# Tuning a minibinder against a WXG100 protein

The target is a WXG100 family type VII secretion target from Bacillota.

Target sequence: MAYVQISADDVLNYANRLKTSENQIQTVFQEVDAKMNYLNGIWTSPASASLISQFQSLRPVFHSYLQAIETYVQFLQQTAASYQENEQQLASRIQ

Starting binder: SLIKIIKEDFVELAKELMKRGEEELAEKVLKPMGELAYYFYKEAKKRGDEEEIKEAEEFIKEYRKLMREFEEERRRRRRQ

Every structure and outcome here is a computer prediction, not a laboratory measurement.

## Step 1: D9L

D9L removes a charge from the binder's first helix. The starting design has no reliable placement on the target, so D9 has no assignable partners. As a result of the swap, predicted affinity decreases. The variant cannot be placed reliably either, and contacts offer no explanation.

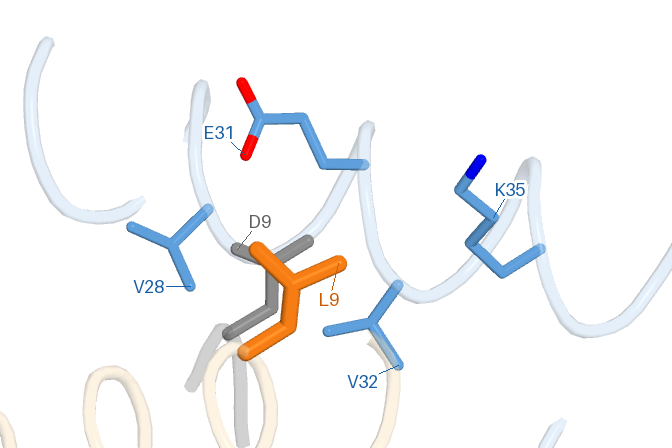
D9L, with the old side chain in gray, the new in orange, and target V28, E31, V32 and K35 in blue. Here and below, any dashes link polar atoms that lie close in one sampled model; the text follows the consensus of the predictions, so the two can differ.

## Step 2: L13Q

L13Q makes a first-helix leucine, its partners also unknown, polar. If it is introduced, binding is predicted to weaken. The docking remains too uncertain to show why.

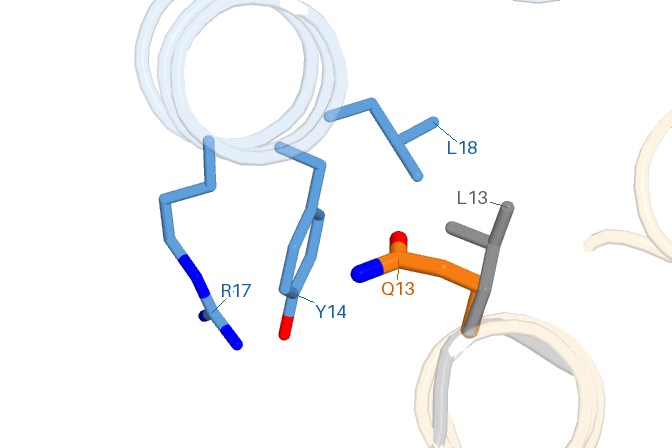
L13Q with target Y14, R17 and L18, the old binder overlaid on the new pose.

## Step 3: I6E

I6E puts an acid in place of a first-helix isoleucine with no established contacts. Incorporating it is expected to reduce affinity. Again there is no dependable complex to interpret, and the starting design remains the running best.

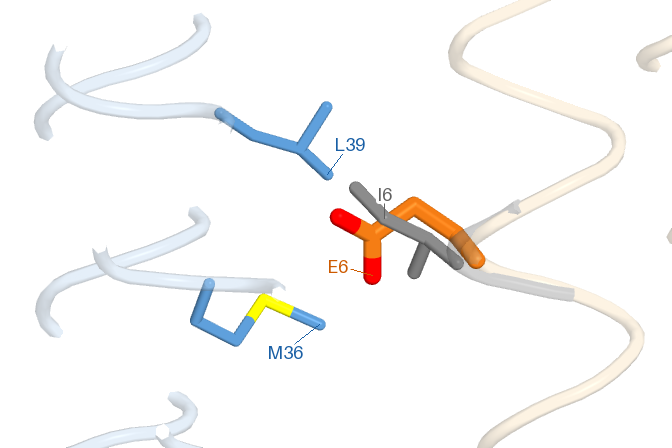
I6E with target M36 and L39.

## Step 4: Y39Q+F70N

Y39Q+F70N trades aromatics in the binder's second and third helices, neither with known partners, for smaller amides. This binder is a far stronger predicted hit than the running best, and both swaps carry forward.

A credible complex now emerges, with binder Q39 resting against target W43 and binder N70 making no consistent target contact. Glutamine may fit beside the tryptophan better than bulky tyrosine, but the two swaps' effects cannot be separated.

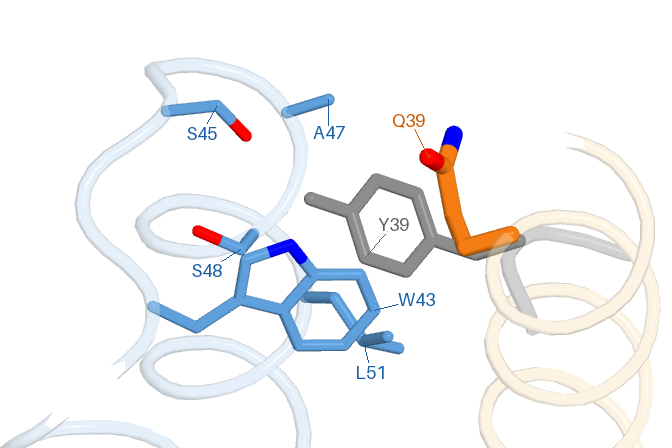
Y39Q with target W43, S45, A47, S48 and L51.

## Step 5: I6W+L36Y

I6W+L36Y enlarges two binder residues: I6, which touches target K35 and L39, and second-helix L36, which nestles among target M36, L39, W43 and L51. The pair leaves the modelled hold much looser. The binder no longer docks convincingly, perhaps because added bulk crowds the interface, though this step cannot single out either swap.

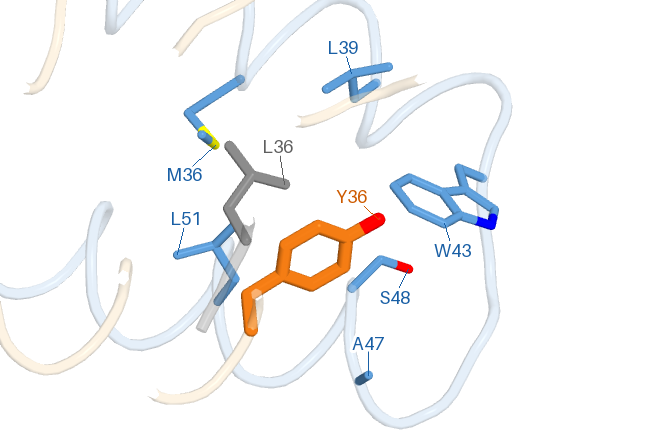
L36Y with target M36, L39, W43 and L51.

## Step 6: D9L

D9L is now made in the running best, where binder D9 forms a salt bridge with target K35 and lies near the like-charged target E31. Where it is made, predicted affinity slips sharply. The placement becomes uncertain again, suggesting that the salt bridge outweighs any repulsion from E31.

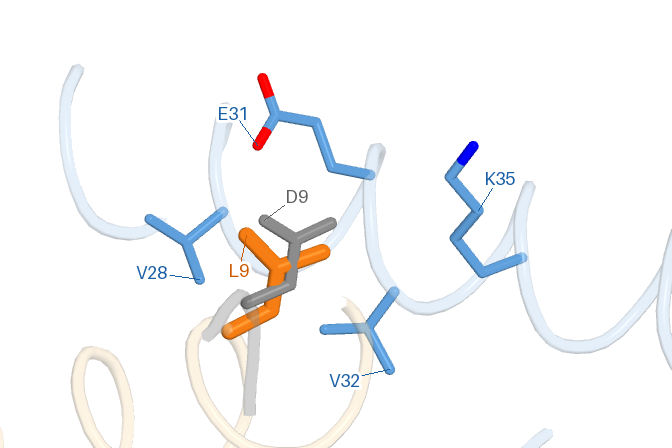
D9L with target V28, E31, V32 and K35.

## Step 7: V29A

V29A trims a second-helix valine that lies against target F62. As a result, computed affinity decreases greatly. No trustworthy arrangement remains; alanine is probably too short to supply the hydrophobic packing against that ring.

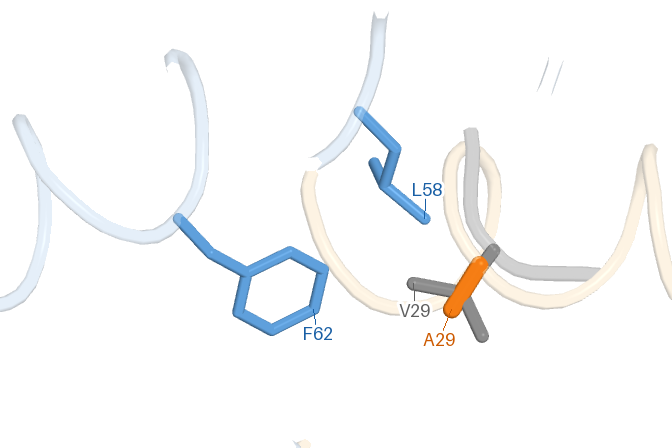
V29A with target L58 and F62.

## Step 8: I5V+E12G

I5V+E12G shortens two first-helix residues: I5 touches target K35, and E12 touches target V28. If both swaps are introduced, binding is predicted to weaken greatly.

Binder V5 still reaches K35, but G12 only grazes V28, while binder E35 gains contact with target L51. Glycine sacrifices packing and tends to destabilize helices, making it a plausible but unproven cause.

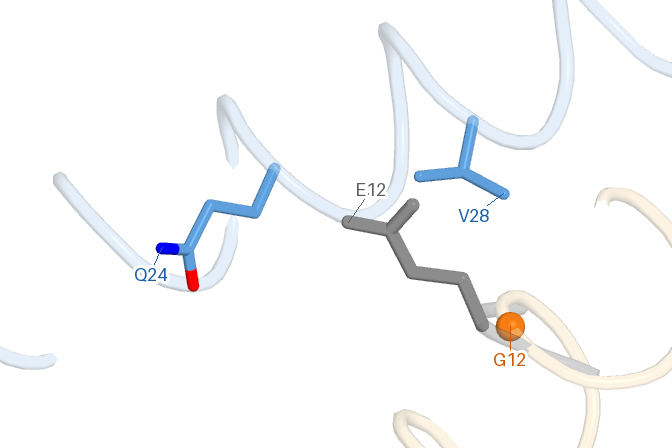
E12G with target Q24 and V28.

## Step 9: F40L

F40L replaces a second-helix ring that leans on target L39. Incorporating it is expected to reduce affinity substantially.

Binder L40 finds no lasting partner on the target. Binder R20 also loses its hydrogen bond to target Y65, and binder L36 parts from target M36. The ring's reach may help seat the whole binder.

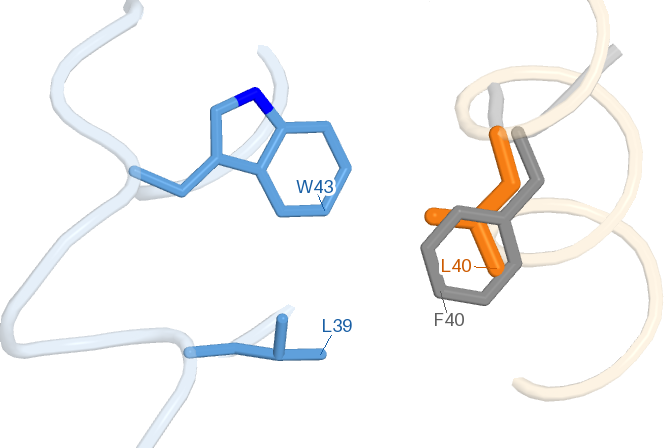
F40L with target L39 and W43.

## Step 10: R20E

R20E reverses a first-helix charge, where the arginine touches target S21 and hydrogen-bonds to target Y65. This binder is a stronger predicted hit and becomes the running best.

Binder E20 stays against S21, adds a hydrogen bond to it, and forms a salt bridge with target R17. Facing that arginine with an opposite charge probably more than repays the lost bond to Y65.

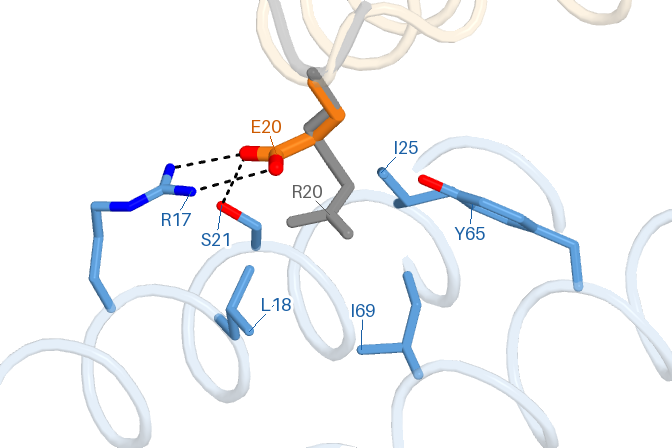
R20E with target R17, S21 and Y65.

## Step 11: Q39S

Q39S shrinks the binder glutamine beside target W43. It leaves the predicted hold looser than that of the running best. Serine still touches W43, so no lost partner explains the drop, although its shorter side chain may cover less of the ring.

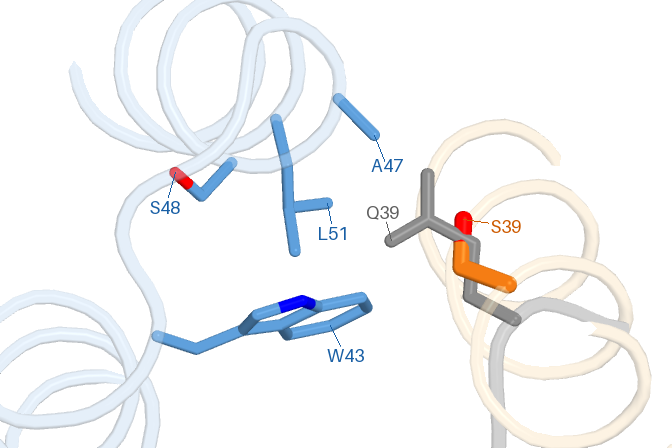
Q39S with target W43, A47, S48 and L51.

## Step 12: L36M

L36M puts a flexible side chain where binder L36 now meets target L39, W43 and L51. Where it is made, modelled affinity is preserved, and the running best keeps leucine.

The methionine touches target M36, L39 and W43. Binder L13 gains target V32, binder Q39 gains target A47, and binder E43 hydrogen-bonds to target W43, while binder F40 loses target L39. Gains and losses appear to cancel.

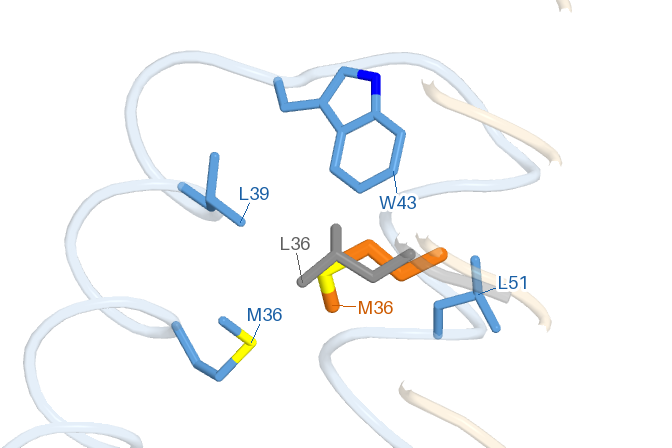
L36M with target M36, L39, W43 and L51.

## Step 13: E22Q

E22Q neutralizes a binder loop residue lying against target Y65. As a result, predicted affinity holds, and the swap is not kept. Glutamine makes the same contact, suggesting that shape matters more than charge here.

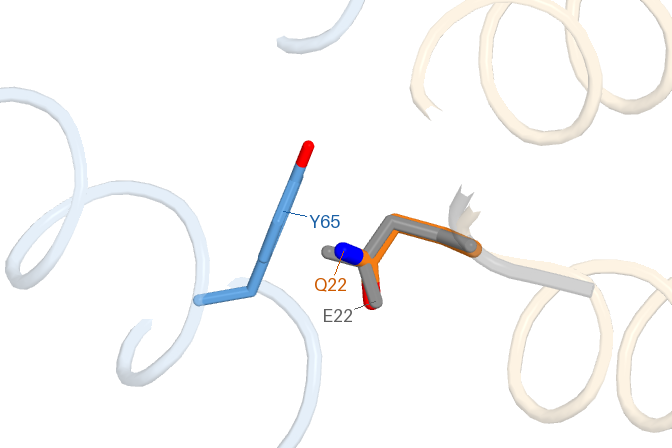
E22Q with target Y65.

## Step 14: L2F

L2F enlarges a leucine at the start of the first helix that only brushes target Y38 and L39. If it is introduced, binding is predicted to improve, and the swap joins the running best.

Binder F2 settles against target K35, Y38 and L39, although binder I6 loses L39. The broader ring seems to cover surface that leucine hardly reaches.

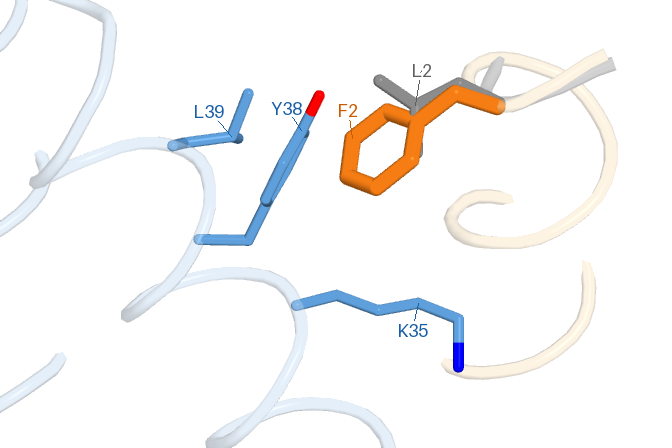
L2F with target K35, Y38 and L39.

## Step 15: E43D

E43D shortens a second-helix acid that has no persistent target contact. Incorporating it is not expected to alter affinity appreciably, so the binder keeps E43. Aspartate merely skims target W43, consistent with a peripheral position.

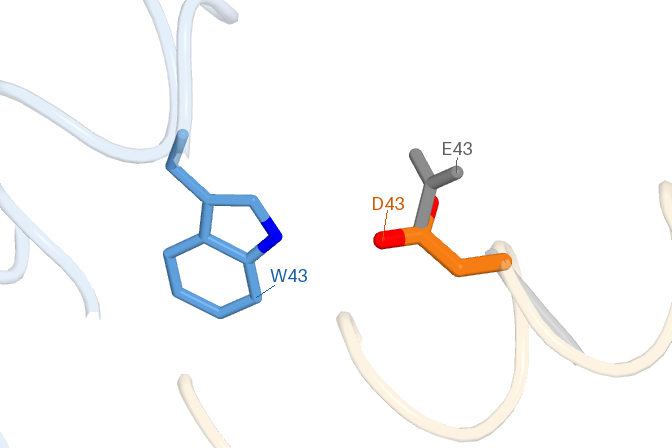
E43D with target W43.

## Step 16: D9L+P32L

D9L+P32L introduces two leucines. Binder D9 lies along target K35 and salt-bridges to it, near target E31; second-helix P32 touches target Q54 and F55. This binder is a weaker predicted hit than the running best.

Binder L9 meets target E31, V32 and K35, and binder L32 meets target L51 and F55. Binder Q39 gains target A47, but binder I5, F10 and L36 lose target K35, F55 and L39, respectively. The missing salt bridge may contribute, as in step 6, but the effect of P32L alone is unknown.

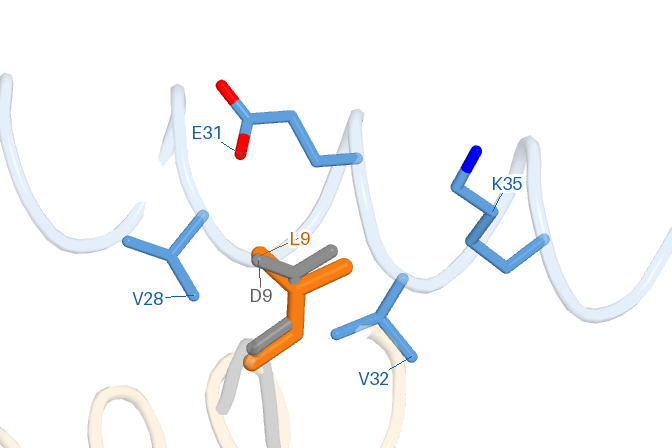
D9L with target V28, E31, V32 and K35.

## Step 17: L36Y

L36Y, now on its own, replaces the binder leucine touching target L39, W43 and L51. Where it is made, computed affinity slips steeply.

Tyrosine keeps L51 but exchanges the other two for target A47 and S48. Binder I6 and F10 gain target L51, and binder D9 gains target V32. However, binder F2 and I6 lose target K35, and binder Q39 loses target W43. The rigid ring probably cannot fit where leucine and methionine do, and so shifts the interface.

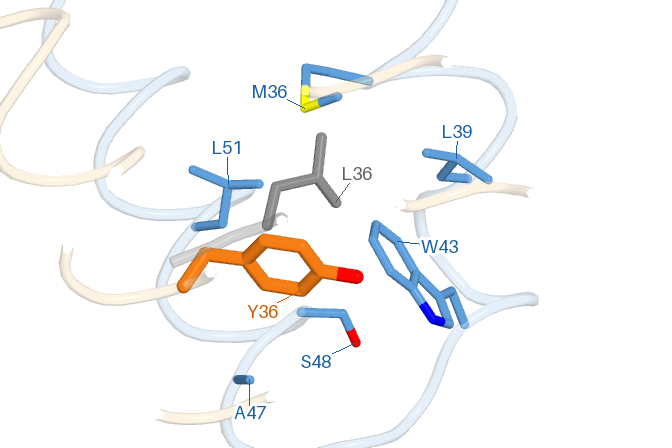
L36Y with target M36, L39, W43, A47, S48 and L51.

## What this target wants

The best design overall comes from step 14. It carries L2F+R20E+Y39Q+F70N, has a confidently modelled interface, and is predicted to bind far better than the start.

Final binder: SFIKIIKEDFVELAKELMKEGEEELAEKVLKPMGELAYQFYKEAKKRGDEEEIKEAEEFIKEYRKLMRENEEERRRRRRQ

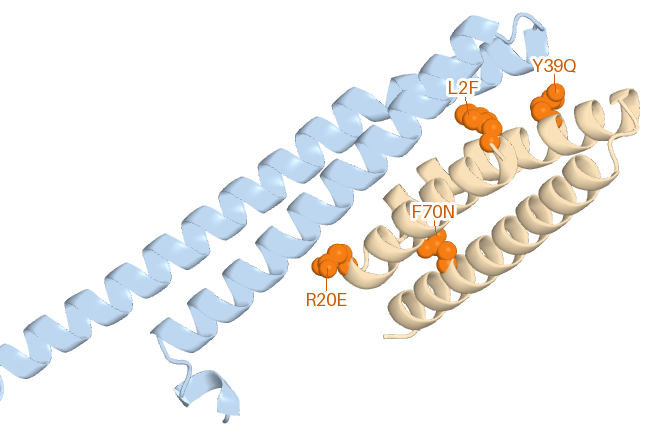
The final complex, with the target in pale blue, the binder in pale orange, and side chains changed from the start as orange spheres.

The predictions favor two binder helices presenting a closely fitted hydrophobic face. Binder F10 meets target V32, M36 and F55, while binder L13, L17, L25 and V29 gather around target F62. Size matters at each site tested: on the binder, phenylalanine is preferred to leucine at 2 and 40, valine to alanine at 29, and leucine or methionine to tyrosine at 36.

Around that face, they favor acids at binder positions 9 and 20, paired with target K35 and R17. Glutamine suits binder position 39 beside target W43, though its advantage over tyrosine is seen only together with F70N. Binder positions 22 and 43 tolerate the conservative swaps tried.

The predictions argue against removing the binder's acid at 9, shrinking its side chains at 29, 39 or 40, placing tyrosine at 36 and, less certainly, putting glycine at 12.